Q: The target is an OmpA-like domain-containing protein from Cellvibrionales: MEIAGHTDSRGNDDYNLQLSSERAEAVCAFLIQNGVDATRLTAKGYGEQQPVASNEAESRRAQNRRVEMRFC

The starting binder is a nanobody: QVQLQESGGGLVQAGGSLRLSCAASERLGSSDLYGWYRQAPGKEREFVATIDYGGRALYADSVKGRFTISRDNAKNTVYLQMNSLKPEDTAVYYCAAIRLEYGYPYPYWGQGTQVTVSS

Where do they meet?

A: The nanobody covers a target helix bearing Arg23, Ala26, Val27, Phe30 and Asn34, and reaches target Val36, Arg40 and the strand running from Arg66 to Met69. Numbering is sequential along each chain rather than by an antibody scheme. All structures and binding effects here are computed, not measured.

Q: What happens with Asp52Trp and Leu58Tyr together?

A: In CDR2, Asp52 lies against target Met69 and hydrogen-bonds to its backbone, while Leu58 contacts target Met1, Val36 and Arg40. Predicted binding is weaker, so the start remains the incumbent, the best design so far. The mutant has no reliable modelled placement, leaving no contacts to explain the loss or single out either substitution.

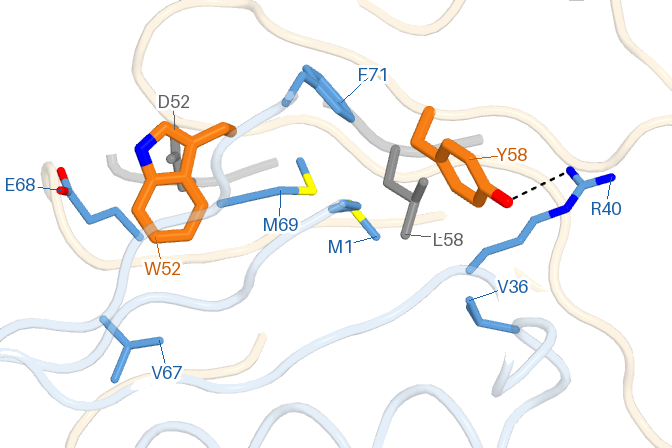
Asp52Trp and Leu58Tyr near target Met1, Val36, Arg40 and Met69, with old side chains gray, new ones orange and target residues blue. The close-ups each come from a single predicted structure, whose polar contacts are dashed; a bond that most other predictions lack is treated as absent in the text.

Q: What about Ser30Asp in CDR1?

A: Ser30 only grazes target Ala62, Gln63 and Arg65 through Val67. Predicted affinity is about the same, and serine stays. The aspartate brushes target Gln63 and Arg66 without forming a salt bridge, and contacts elsewhere with target Gly35 and Val27 drop out.

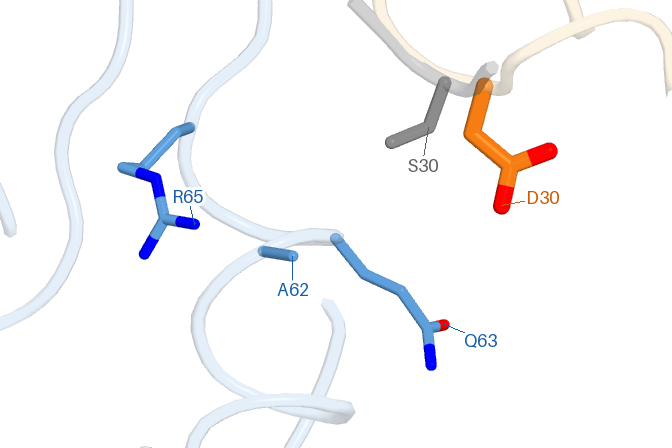
Ser30Asp beside target Ala62, Gln63 and Arg65.

Q: And Ser31Arg, next door?

A: Ser31 lightly touches target Arg65, Arg66 and Val67. Predicted binding is essentially unchanged, so the incumbent stands. Arginine skims the same residues, apparently making little use of its length. Elsewhere, binder Phe47 trades target Gly35 for Leu31, and binder Ile98 leaves target Val27.

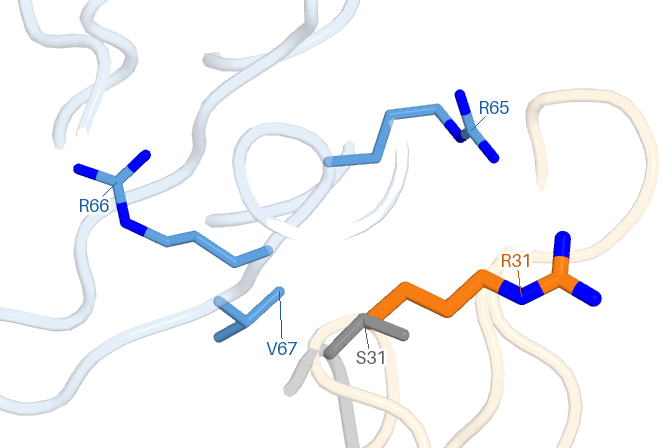
Ser31Arg beside target Arg65, Arg66 and Val67.

Q: How does Ser30Val fare?

A: It replaces the serine sitting loosely near target Gln63, and predicted affinity holds level. Valine does settle against Gln63, but that contact seems to add little, and it is not kept.

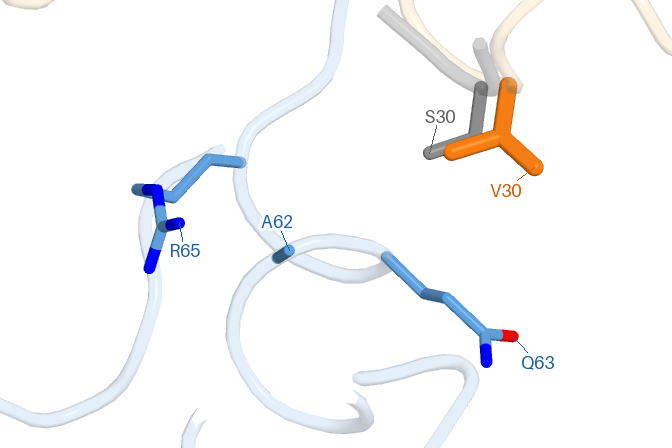
Ser30Val with target Ala62, Gln63 and Arg65.

Q: What do Asp52Met and Tyr59Ala do?

A: Asp52 bonds to the backbone of target Met69, and the backbone of Tyr59, also in CDR2, bonds to target Arg40. Predicted affinity decreases, and both substitutions are dropped. No dependable bound arrangement emerges. Losing the aspartate's hydrogen bond or the tyrosine's ring might matter, but the cause is unresolved.

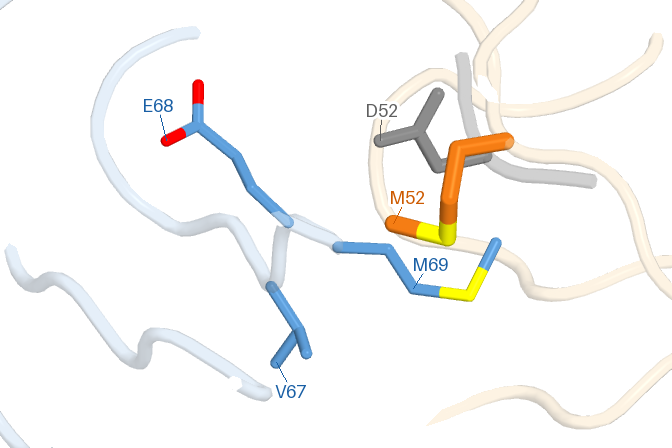
Asp52Met near target Val67, Glu68 and Met69.

Q: And Asp52Tyr with Gly103Gln?

A: Asp52 engages target Met69, while Gly103 in CDR3 makes a backbone hydrogen bond to target Arg23. Predicted binding is comparable, and neither is retained. Tyrosine loses the hydrogen bond but rests on target Glu68 and Met69, and glutamine keeps the backbone bond. Other binder residues gain contacts with target Leu19, Leu31 and Arg65. Added packing may offset the lost bond, so position 52 does not strictly need aspartate, at least in this pairing.

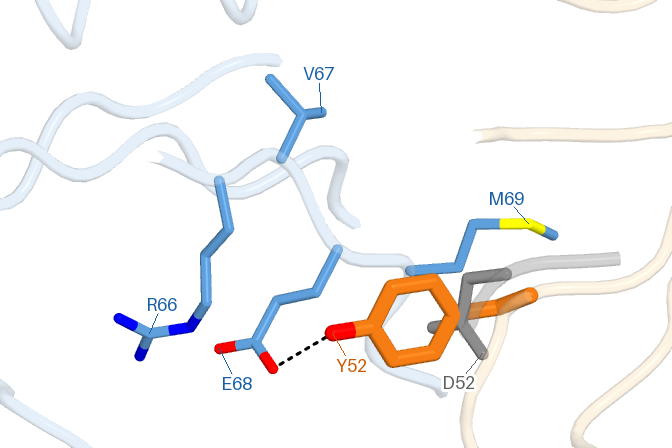
Asp52Tyr alongside target Arg66 through Met69.

Q: What does Leu33Val do?

A: Leu33, in CDR1, makes only glancing contact with target Val27 and Val67. There is no appreciable change in predicted affinity, so leucine stays. Valine sits against target Val67, but may be too small to bury much more surface.

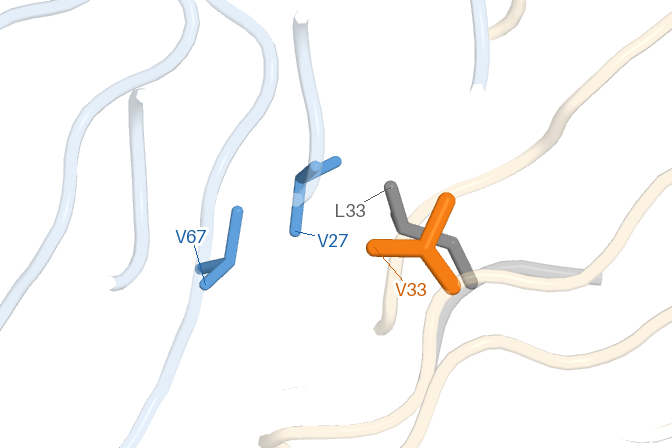
Leu33Val near target Val27 and Val67.

Q: How about Ser31Thr?

A: The serine skims target Arg65 through Val67. This mutant roughly ties the incumbent in predicted binding and is set aside. Threonine fits more closely against target Arg65 and Arg66, plausibly through its extra methyl group, without evident benefit.

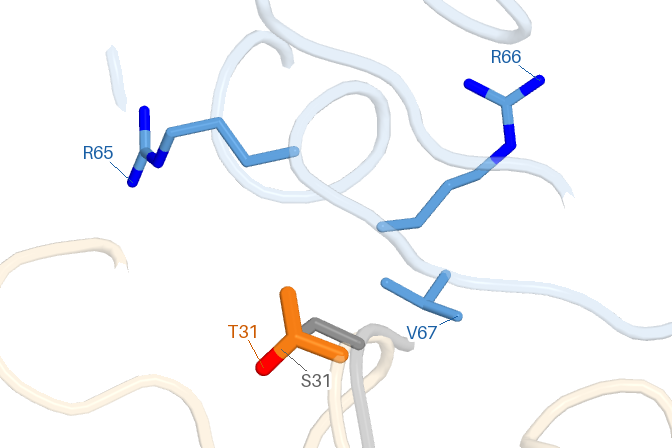
Ser31Thr with target Arg65, Arg66 and Val67.

Q: What comes of Pro105Trp in CDR3?

A: Pro105 rests on Ala26 and Val27 of the target helix. Predicted affinity stays similar, and proline remains. Tryptophan keeps those contacts, reaches target Arg23 and Val67, and hydrogen-bonds to the Arg23 backbone. These richer contacts do not explain the flat result.

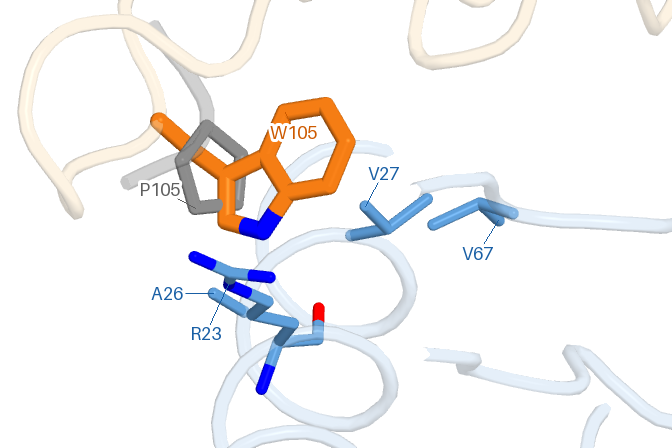
Pro105Trp among target Arg23, Ala26, Val27 and Val67.

Q: And Tyr59Trp?

A: Tyr59 holds target Arg40 through a backbone hydrogen bond. Predicted binding is much the same, leaving the incumbent in place. Tryptophan preserves the bond, as one might expect of an interaction that does not use the side chain.

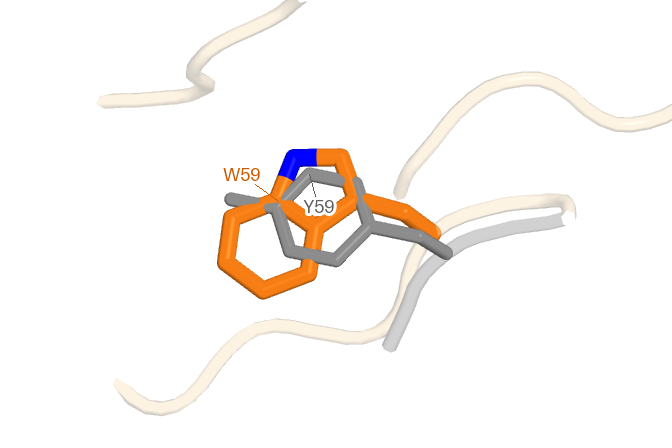
Tyr59Trp, with no target residue close enough to draw.

Q: What about Tyr59Gln?

A: The starting contact is that same bond to target Arg40. Predicted affinity is again effectively unchanged, and tyrosine stays. Glutamine only brushes Arg40, which suggests that neither the ring nor the bond contributes much.

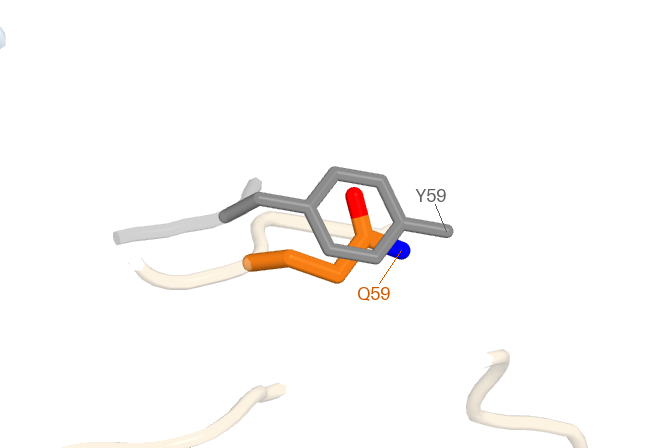
Tyr59Gln, with no target residue within drawing range.

Q: What happens when Gly103Gln accompanies Pro105Asn?

A: Gly103 bonds to target Arg23, and Pro105 covers target Ala26 and Val27. Predicted binding stays level, and the pair is not adopted. Glutamine has no lasting contact, and asparagine keeps only Ala26. Meanwhile, binder Ser30 gains packing with target Arg66 and a backbone bond with target Val67, and binder Leu33 reaches target Leu31. Gains in CDR1 may balance losses in CDR3.

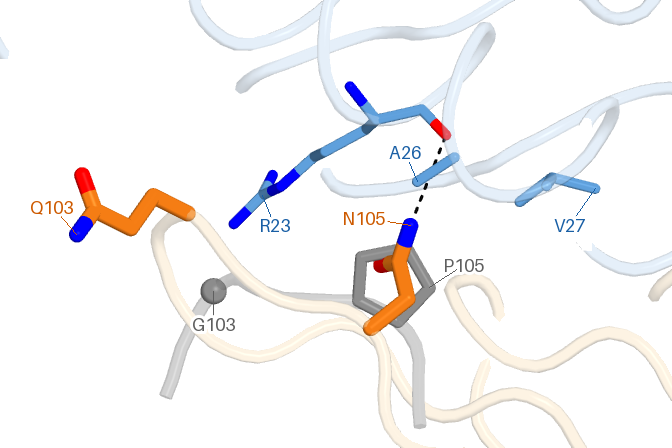
Gly103Gln and Pro105Asn near target Arg23, Ala26 and Val27.

Q: And Gly103His alone?

A: Glycine offers just its backbone bond to target Arg23. Predicted affinity increases, making this mutant the incumbent. Histidine keeps the bond and also lies against target Leu19. The likely benefit is that its ring covers nonpolar surface that glycine cannot reach.

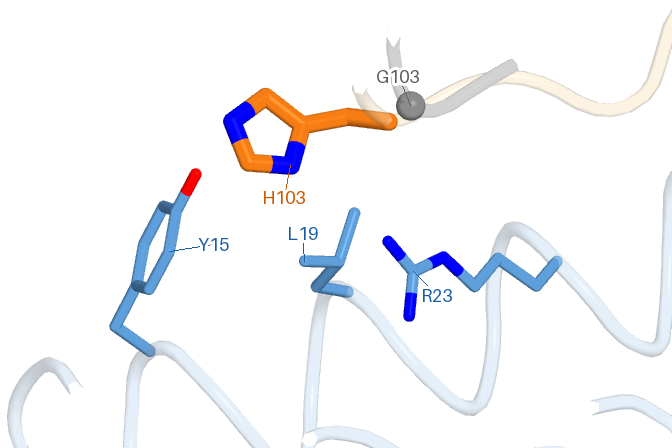
Gly103His near target Tyr15, Leu19 and Arg23.

Q: From there, what do Leu33Phe and His103Ser do?

A: In this incumbent, Leu33 contacts target Leu31 and Met69, while His103 engages target Leu19 and Arg23. Predicted binding is stronger, and both substitutions carry forward. Phe33 spans target Val27, Val67 and Met69, whereas Ser103 merely grazes the helix. Binder Ser31 gains hydrogen bonds to the backbone of target Arg65 and Val67, and binder Ser30 meets target Arg66. Binder Phe47 loses its backbone bond to target Asn34, and CDR3 sheds some packing on target Arg23 and Val27.

The aromatic ring plausibly fills a hydrophobic patch between helix and strand, helping CDR1 settle, but neither substitution is isolated, so the credit belongs to the pair.

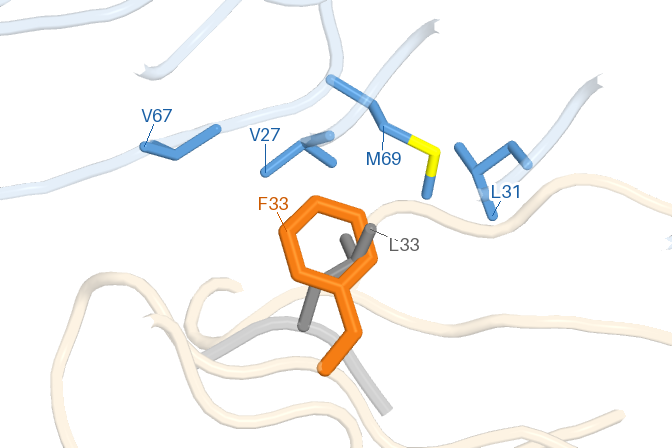
Leu33Phe among target Val27, Leu31, Val67 and Met69.

Q: What about Arg56Asn with Pro105Val?

A: Arg56, in CDR2, forms a salt bridge with target Glu68, leans on target Met69 and bonds to its backbone. Pro105 now touches target Ala26 and Phe30. Predicted affinity increases, and this mutant becomes the incumbent. Asn56 keeps only the hydrogen bond, while Val105 covers target Ala26, Val27 and Phe30. Binder Ser31 adds a bond to target Arg23, and binder Thr50 and Leu100 reach target Leu31 and Val27, respectively.

Branched valine may suit this nonpolar helix face, and the salt bridge appears dispensable here, though the separate effects are unknown.

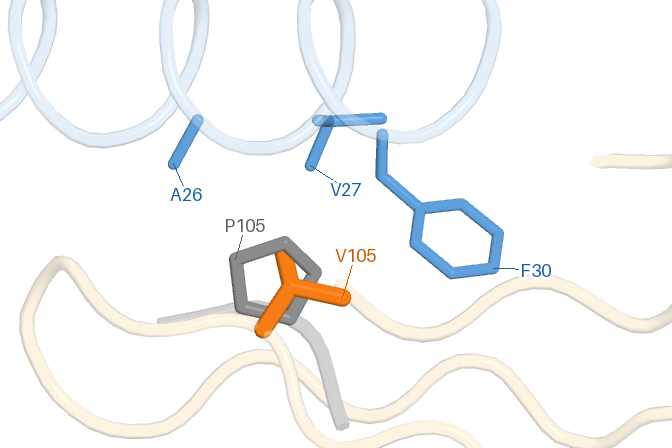
Pro105Val beside target Ala26, Val27 and Phe30.

Q: How do Ser30Tyr and Ser31Tyr fare together?

A: Ser30 rests on target Arg66. Ser31 touches target Arg66 and Val67, and hydrogen-bonds to target Arg23 and the backbone of Arg65 and Val67. Predicted binding is far weaker, so both serines stay. Neither tyrosine maintains contact with the target. Binder Phe47 shifts and regains its bond to target Asn34, while binder Thr50 and Leu58 lose some packing. The rings are probably too bulky for this close approach, costing the hydrogen bonds, although either substitution could be mainly responsible.

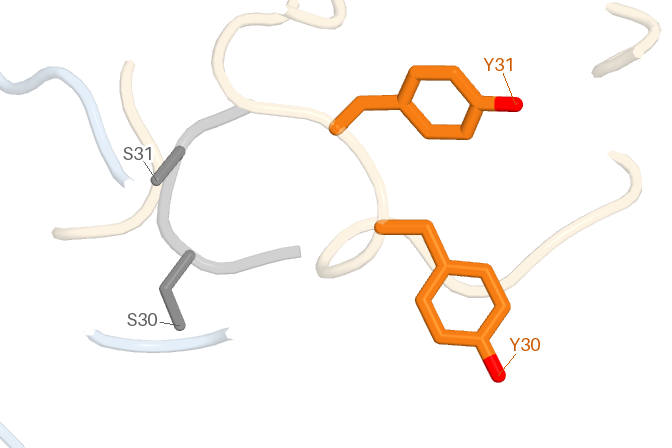
Ser30Tyr and Ser31Tyr, with the old binder laid onto the new pose and no target residue close enough to draw.

Q: Which design ranks highest overall?

A: The one carrying Leu33Phe, Arg56Asn, Gly103Ser and Pro105Val, whose predicted binding is far stronger than the start's: QVQLQESGGGLVQAGGSLRLSCAASERLGSSDFYGWYRQAPGKEREFVATIDYGGNALYADSVKGRFTISRDNAKNTVYLQMNSLKPEDTAVYYCAAIRLEYSYVYPYWGQGTQVTVSS

Its interface is modelled with confidence. In it, binder Ser103 hydrogen-bonds to target Glu22, and the backbone of binder Tyr102 bonds to target Arg23.

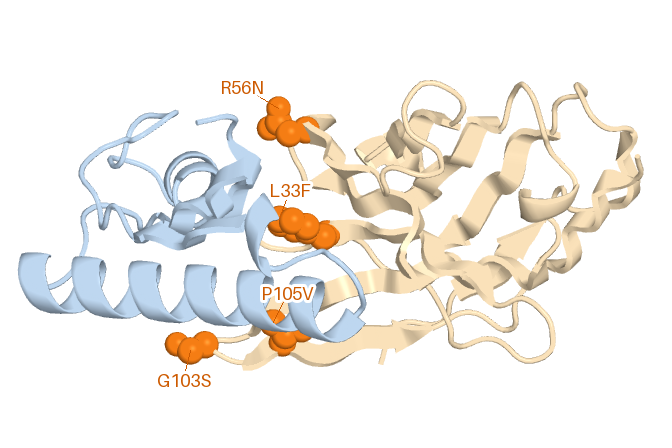
The whole final complex, with the target pale blue, the binder pale orange and side chains that differ from the start as orange spheres.

Q: So what does this target want from a binder?

A: The predictions favor nonpolar coverage of the helix and neighboring strand. That means an aromatic residue at binder position 33 across target Val27, Val67 and Met69, and a compact hydrophobic one at 105 over target Ala26, Val27 and Phe30, supported by binder Ile98, Leu100 and Pro107. Both preferences come from paired substitutions. Binder Tyr37, Phe47 and Leu58 extend the coverage over target Asn34 through Val36.

Around that core, they favor small polar side chains: binder Ser31, Asp52 and Asn56 bonding to the target backbone, and Ser103 to target Glu22. Position 59 tolerates quite different side chains.

They argue against paired tyrosines at binder positions 30 and 31 once CDR1 sits close, and against combining Asp52Trp with Leu58Tyr or Asp52Met with Tyr59Ala. Extra contact alone, as with tryptophan at 105, does not ensure higher predicted affinity.